The target is a glutaredoxin family protein from Nitrospinota: MPITLEILTKKDCCLCDDAKIIIDRVLQDYDARLIITDIESDNDLFEQYKEKIPVLKINEAEHFVFKVHEITLRKKLDKILRQEK

The starting design is a 92-residue minibinder: GDYLYVGRIEIDRGRYYVEIVVRRVESKRRRIYRAFFALPSEEEEESRVLPPVDIEADSEEELIRKAVEAALEVAREVARELGVEAELRYRR

The site centers on a target strand and the loop after it, from E62 to H69, where the nonpolar V65 and F66 lie among polar and charged neighbors. Target C14, L15, E51, K52 and K76 also meet the binder. All structures and binding effects here come from computer modelling, not from measurement. Each mutant carries swaps in the binder and is compared with the baseline, the best design so far.

## Mutant 1: E19N, V21A

Both positions lie on binder strand 2 and rest against target F66, and E19 also hydrogen-bonds to target H69. The mutant is predicted to bind more weakly. A21 still reaches the ring, but N19 trades its contacts for a hydrogen bond to the backbone of target V65. Shorter side chains probably cover this patch less well.

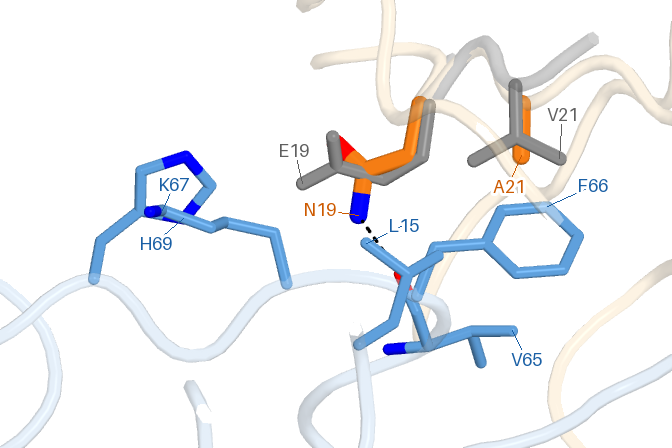
E19N and V21A near target V65, F66 and H69, with old side chains gray, new ones orange and target residues blue. In every panel, a dashed line is a polar contact in that particular model; the text goes by what most predictions agree on, which may be fewer bonds.

## Mutant 2: F36Y, E46D, S47L

F36, on strand 3, lies against target E51 and F66. In a binder loop, E46 contacts target Q48 and E62, while S47 hydrogen-bonds to target K52 and E62. Computed binding goes down sharply. Y36 adds a hydrogen bond to target E51, but D46 loses contact, L47 makes no hydrogen bonds, and binder E42 loses its salt bridge to target K76. The loop's lost polar contacts are the likeliest cause.

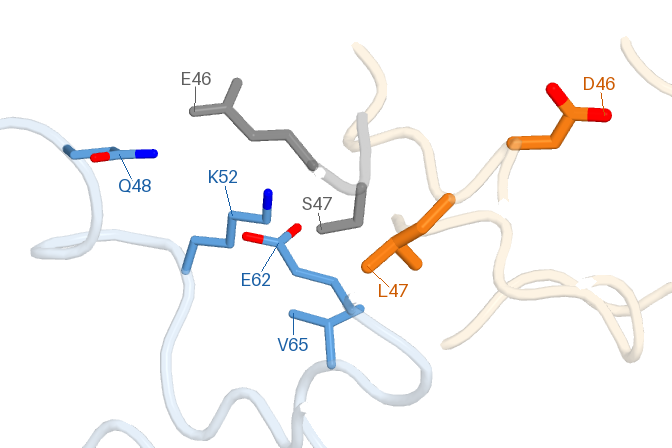
S47L and E46D with target Q48, K52, E62 and V65.

## Mutant 3: Y5V, E46D

Y5, on strand 1, leans on target K67, and E46 hydrogen-bonds to target Q48. Predicted affinity is lower. V5 only grazes target L15 and K67, while D46 puts its negative charge close to target E62. Lost packing and charge repulsion may both contribute.

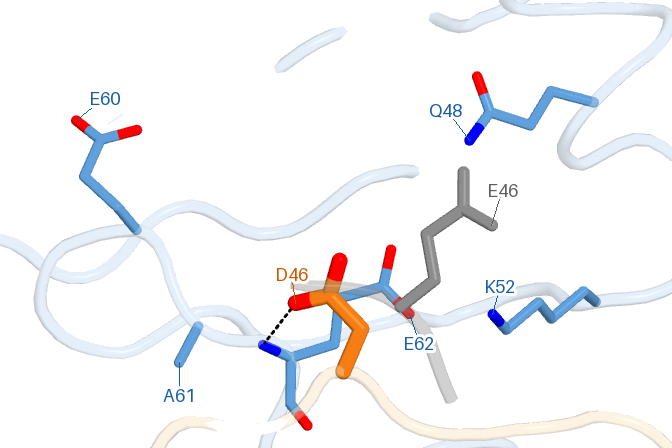
E46D with target Q48, K52 and E62.

## Mutant 4: L4A, E46R

L4, on strand 1, has no lasting contact with the target, whereas E46 touches target Q48 and E62. This pair is predicted to bind more tightly and becomes the baseline. A4 stays out of contact, and R46 lies against the same two target residues. A positive side chain plausibly suits the acidic target E62 better, though no salt bridge appears and L4A may contribute.

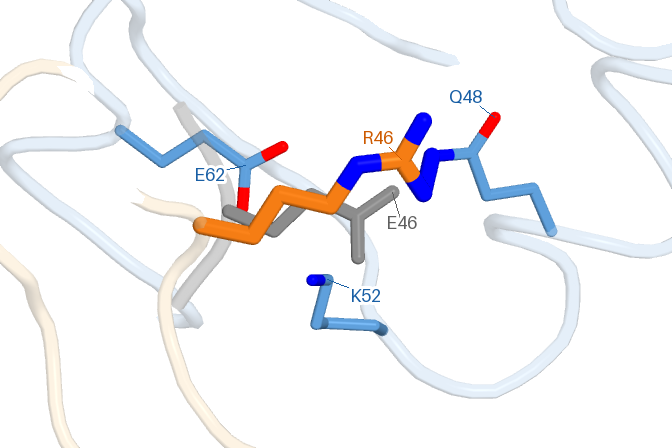
E46R with target Q48, K52 and E62.

## Mutant 5: V21W, F36Y

Binder V21 and F36 both press on target F66, and F36 also meets target E51. The swaps are expected to reduce affinity greatly. The binder cannot be placed reliably, so its new contacts are unknown. Tryptophan may be too bulky for the space beside target F66.

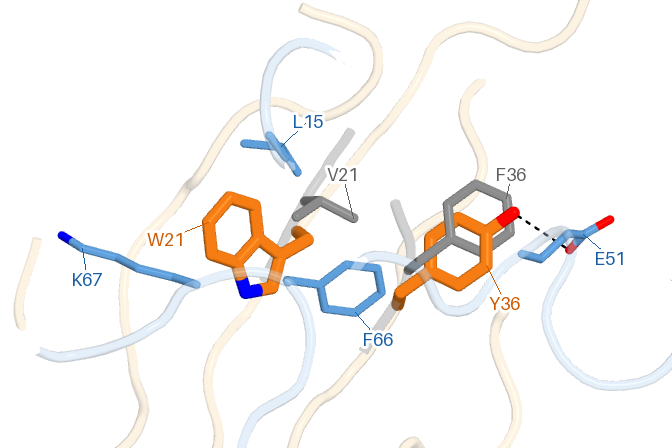
V21W and F36Y with target L15, E51 and F66.

## Mutant 6: A38E, S41V

A38, on strand 3, sits against target V65 and F66, and the loop residue S41 pairs backbone to backbone with target E62. Together the swaps are predicted to be very harmful, and no dependable complex emerges. One plausible cause is forcing a larger, charged glutamate against a nonpolar patch.

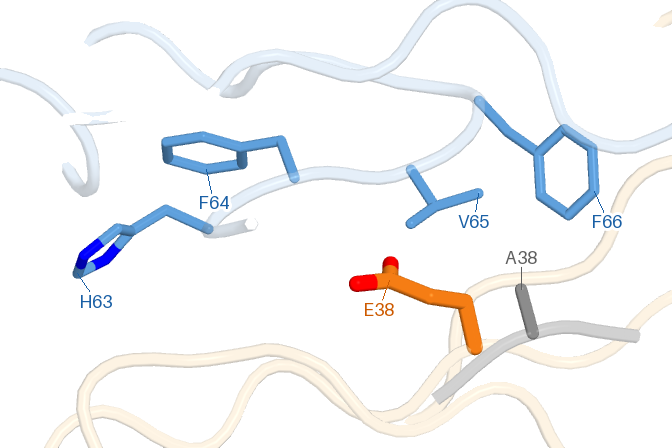
A38E with target F64, V65 and F66.

## Mutant 7: R23Y, E44R, E45W

In this baseline, R23 on strand 2 forms a salt bridge with target E51. In the loop, E44 skims target E60 and A61, and E45 has no regular partner. Computed binding goes down. Neither Y23 nor W45 engages the target, and R44 remains marginal, so the lost salt bridge is the simplest explanation.

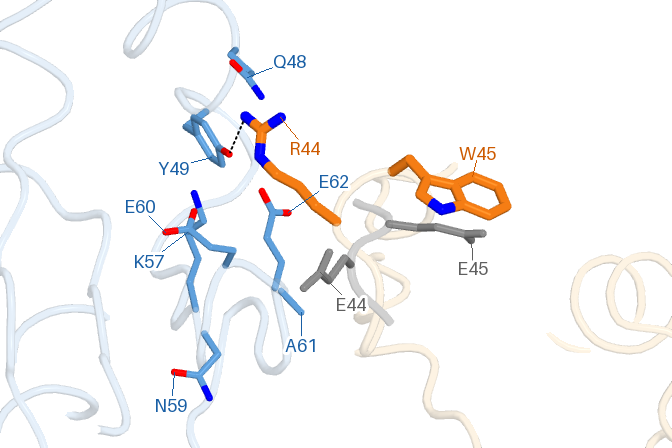
E44R and E45W with target E60, A61 and nearby residues.

## Mutant 8: E19Y, V21S, E42S

Binder E19 and V21 cover target F66, with E19 also bonded to target H69. The loop residue E42 touches target H63 and pairs with target K76. Predicted affinity is much lower. The binding arrangement is too uncertain to read, but disturbing both the nonpolar center and a charge pair could account for the drop.

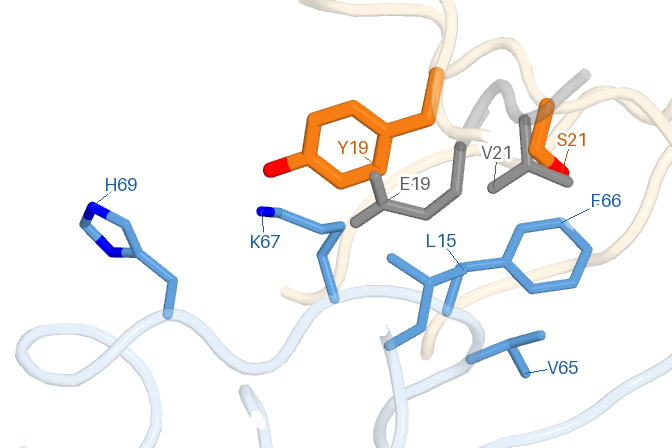
E19Y and V21S with target L15, F66 and H69.

## Mutant 9: E19D, E42D, E44L

E19 spans target F66 and H69, E42 reaches target H63 and K76, and E44 brushes target E60 and A61. The mutant is predicted to bind far more weakly. D19 keeps the hydrogen bond to target H69 but leaves F66, D42 hardly reaches target K76, and L44 finds no partner. Binder S41 also shifts its backbone pairing from target E62 to H63. Since both aspartates preserve charge, side-chain length probably matters.

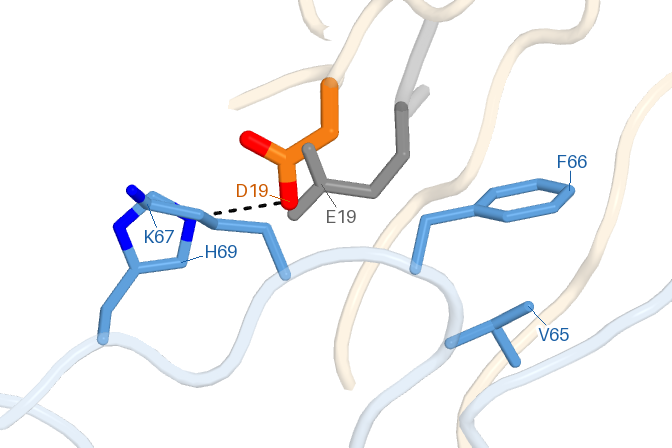
E19D with target F66 and H69.

## Mutant 10: D2S, R8K, S47A

D2, near the binder's N-terminus, grazes target D12. R8, on strand 1, hydrogen-bonds to target H69, as S47 does to target K52 and E62. Computed binding falls steeply. S2 remains marginal, and K8 touches target H69 without bonding to it. A47 bonds to target E62 only through the backbone and settles against target H63 and F64, while binder S41 again changes partner. The missing side-chain hydrogen bonds may be responsible.

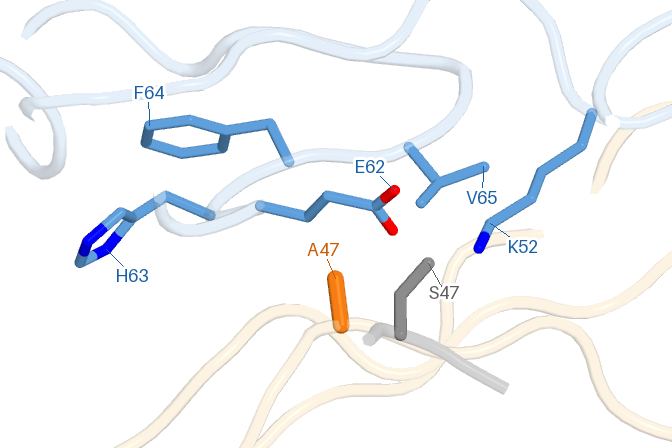
S47A with target K52, E62, H63 and F64.

## Mutant 11: R23H, P40Q

R23 pairs with target E51, and the loop residue P40 rests on target F64. These swaps are expected to reduce affinity substantially. H23 loses the salt bridge. Q40 keeps its contact and adds a hydrogen bond to the backbone of target V65, but binder S41 and E42 lose their bonds to target E62 and K76. Proline's rigidity may help hold this loop in place.

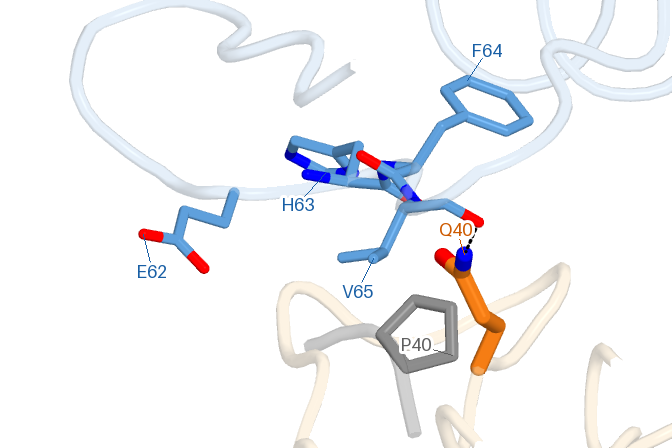
P40Q with target E62, F64 and V65.

## Mutant 12: Y5V, A38G

Y5 lies along target K67, and A38 meets target V65 and F66. The pair is predicted to be harmful. Both smaller residues make only glancing contact, and new contacts from binder S41, S47 and V49 apparently fail to replace the lost packing.

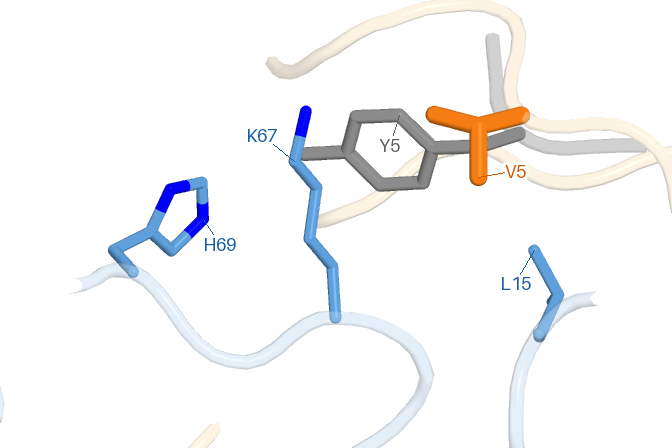
Y5V with target L15, K67 and H69.

## Mutant 13: Y3M, F36Y, E45D

Y3, in the N-terminal loop, touches target L15, E51 and F66 and hydrogen-bonds to that glutamate's backbone. F36 meets target E51 and F66, while E45 has no stable contact. Predicted affinity is higher, and all three swaps join the baseline. M3 touches only target E51, and D45 stays free. Y36 preserves the ring's packing and adds a hydrogen bond to target E51, a plausible source of the gain. However, F36Y also appears in mutants 2 and 5 and is never tested alone, so the credit is uncertain.

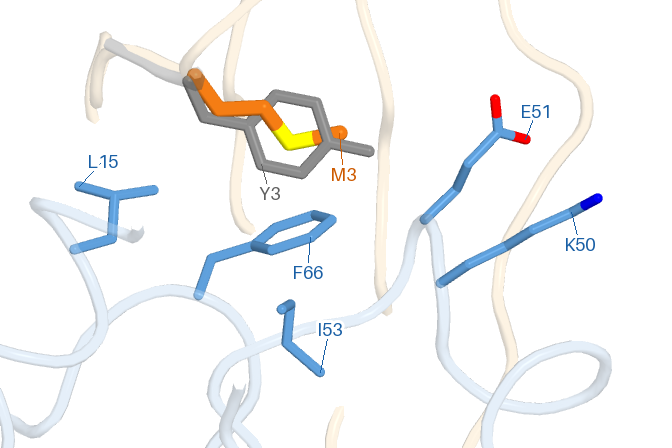
Y3M with target L15, E51 and F66.

## Mutant 14: D2S, E19N, E42V

D2 now rests on target C14, E19 still spans target F66 and H69, and E42 only skims target A61, H63, K76 and K79. Computed binding goes down markedly. S2 and V42 hold no contacts, N19 turns to the backbone of target V65 and K67, and binder P40 and S41 lose contacts along the target strand. As in mutant 1, asparagine seems a poor substitute for this glutamate.

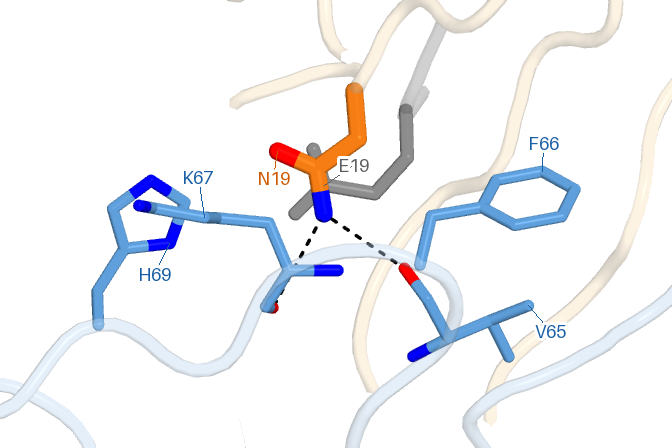
E19N with target V65, F66, K67 and H69.

## Mutant 15: Y5L, E19Y, V21T

Y5 contacts target K67, E19 contacts target F66 and H69, and V21 sits against target L15 and F66. The mutant is predicted to bind much more weakly. As with the earlier E19Y combination, no trustworthy placement results. Tyrosine may crowd the site, and threonine brings a hydroxyl to a nonpolar contact, but neither effect is isolated.

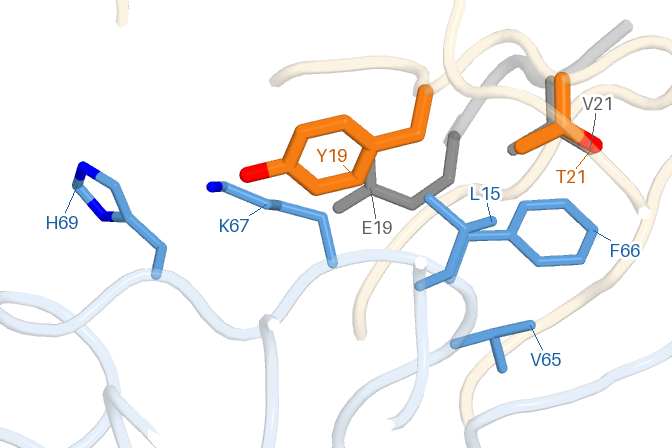
E19Y and V21T with target L15, F66 and H69.

## Mutant 16: R8D, E44Q

R8 hydrogen-bonds to target H69, and E44 now lies against target E60. The combination is predicted to be strongly harmful. D8 scarcely reaches the histidine, Q44 only brushes target H63 and Q83, and binder E19 loses its packing against target F66 and H69. Arginine's length and positive charge may support the arrangement around target H69.

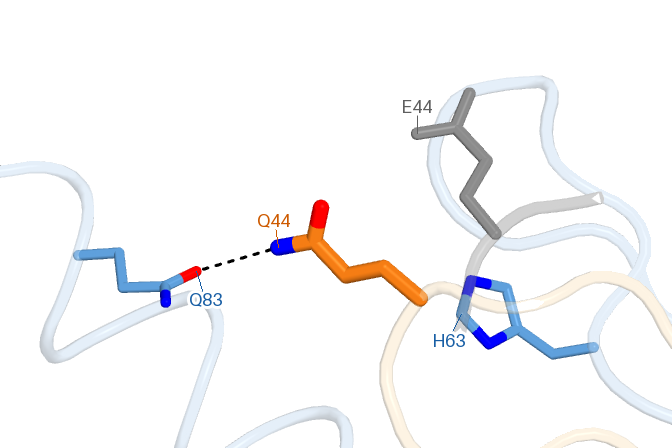
E44Q with target H63 and Q83, the old binder overlaid on the new pose.

## The resulting design

The best design is mutant 13, which carries Y3M, L4A, F36Y, E45D and E46R: GDMAYVGRIEIDRGRYYVEIVVRRVESKRRRIYRAYFALPSEEEDRSRVLPPVDIEADSEEELIRKAVEAALEVAREVARELGVEAELRYRR

Its predicted affinity is far higher than that of the starting design, and its interface is modelled with confidence.

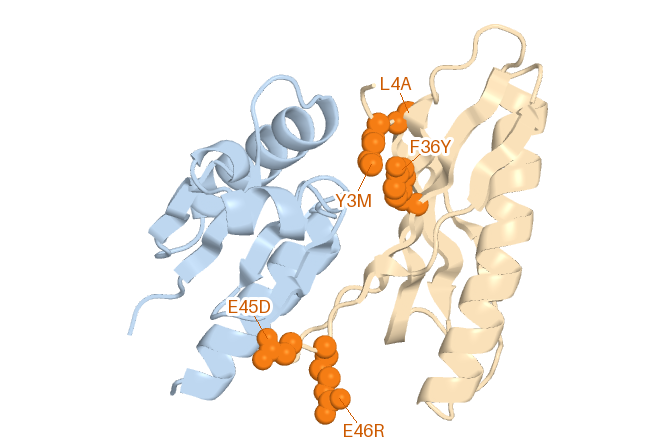
The whole final complex, with the target pale blue, the binder pale orange and side chains that differ from the start as orange spheres.

Every mutant combines swaps, so preferences at single positions are inferences. The predictions favor a close fit around target V65 and F66: valine at binder position 21, alanine at 38 and an aromatic ring at 36, with binder P40 against target F64 and V65. Mutants that enlarge, shrink or add polarity at 21 or 38 all have lower predicted affinity.

Around that center, they favor side chains with enough reach. Binder R8 and E19 hydrogen-bond to target H69, binder R23 and Y36 engage target E51, and binder Y5 covers target K67. Near target E62, they favor a binder loop that keeps the S41 backbone pairing, a small hydroxyl side chain at 47, and arginine over an acid at 46. Binder positions 3, 4 and 45 appear more tolerant.

The predictions argue against shortening binder residues 5, 8, 19 or 42, even where charge is conserved, against removing the positive charge at 23, and against placing extra bulk or charge at the nonpolar contacts with target F66.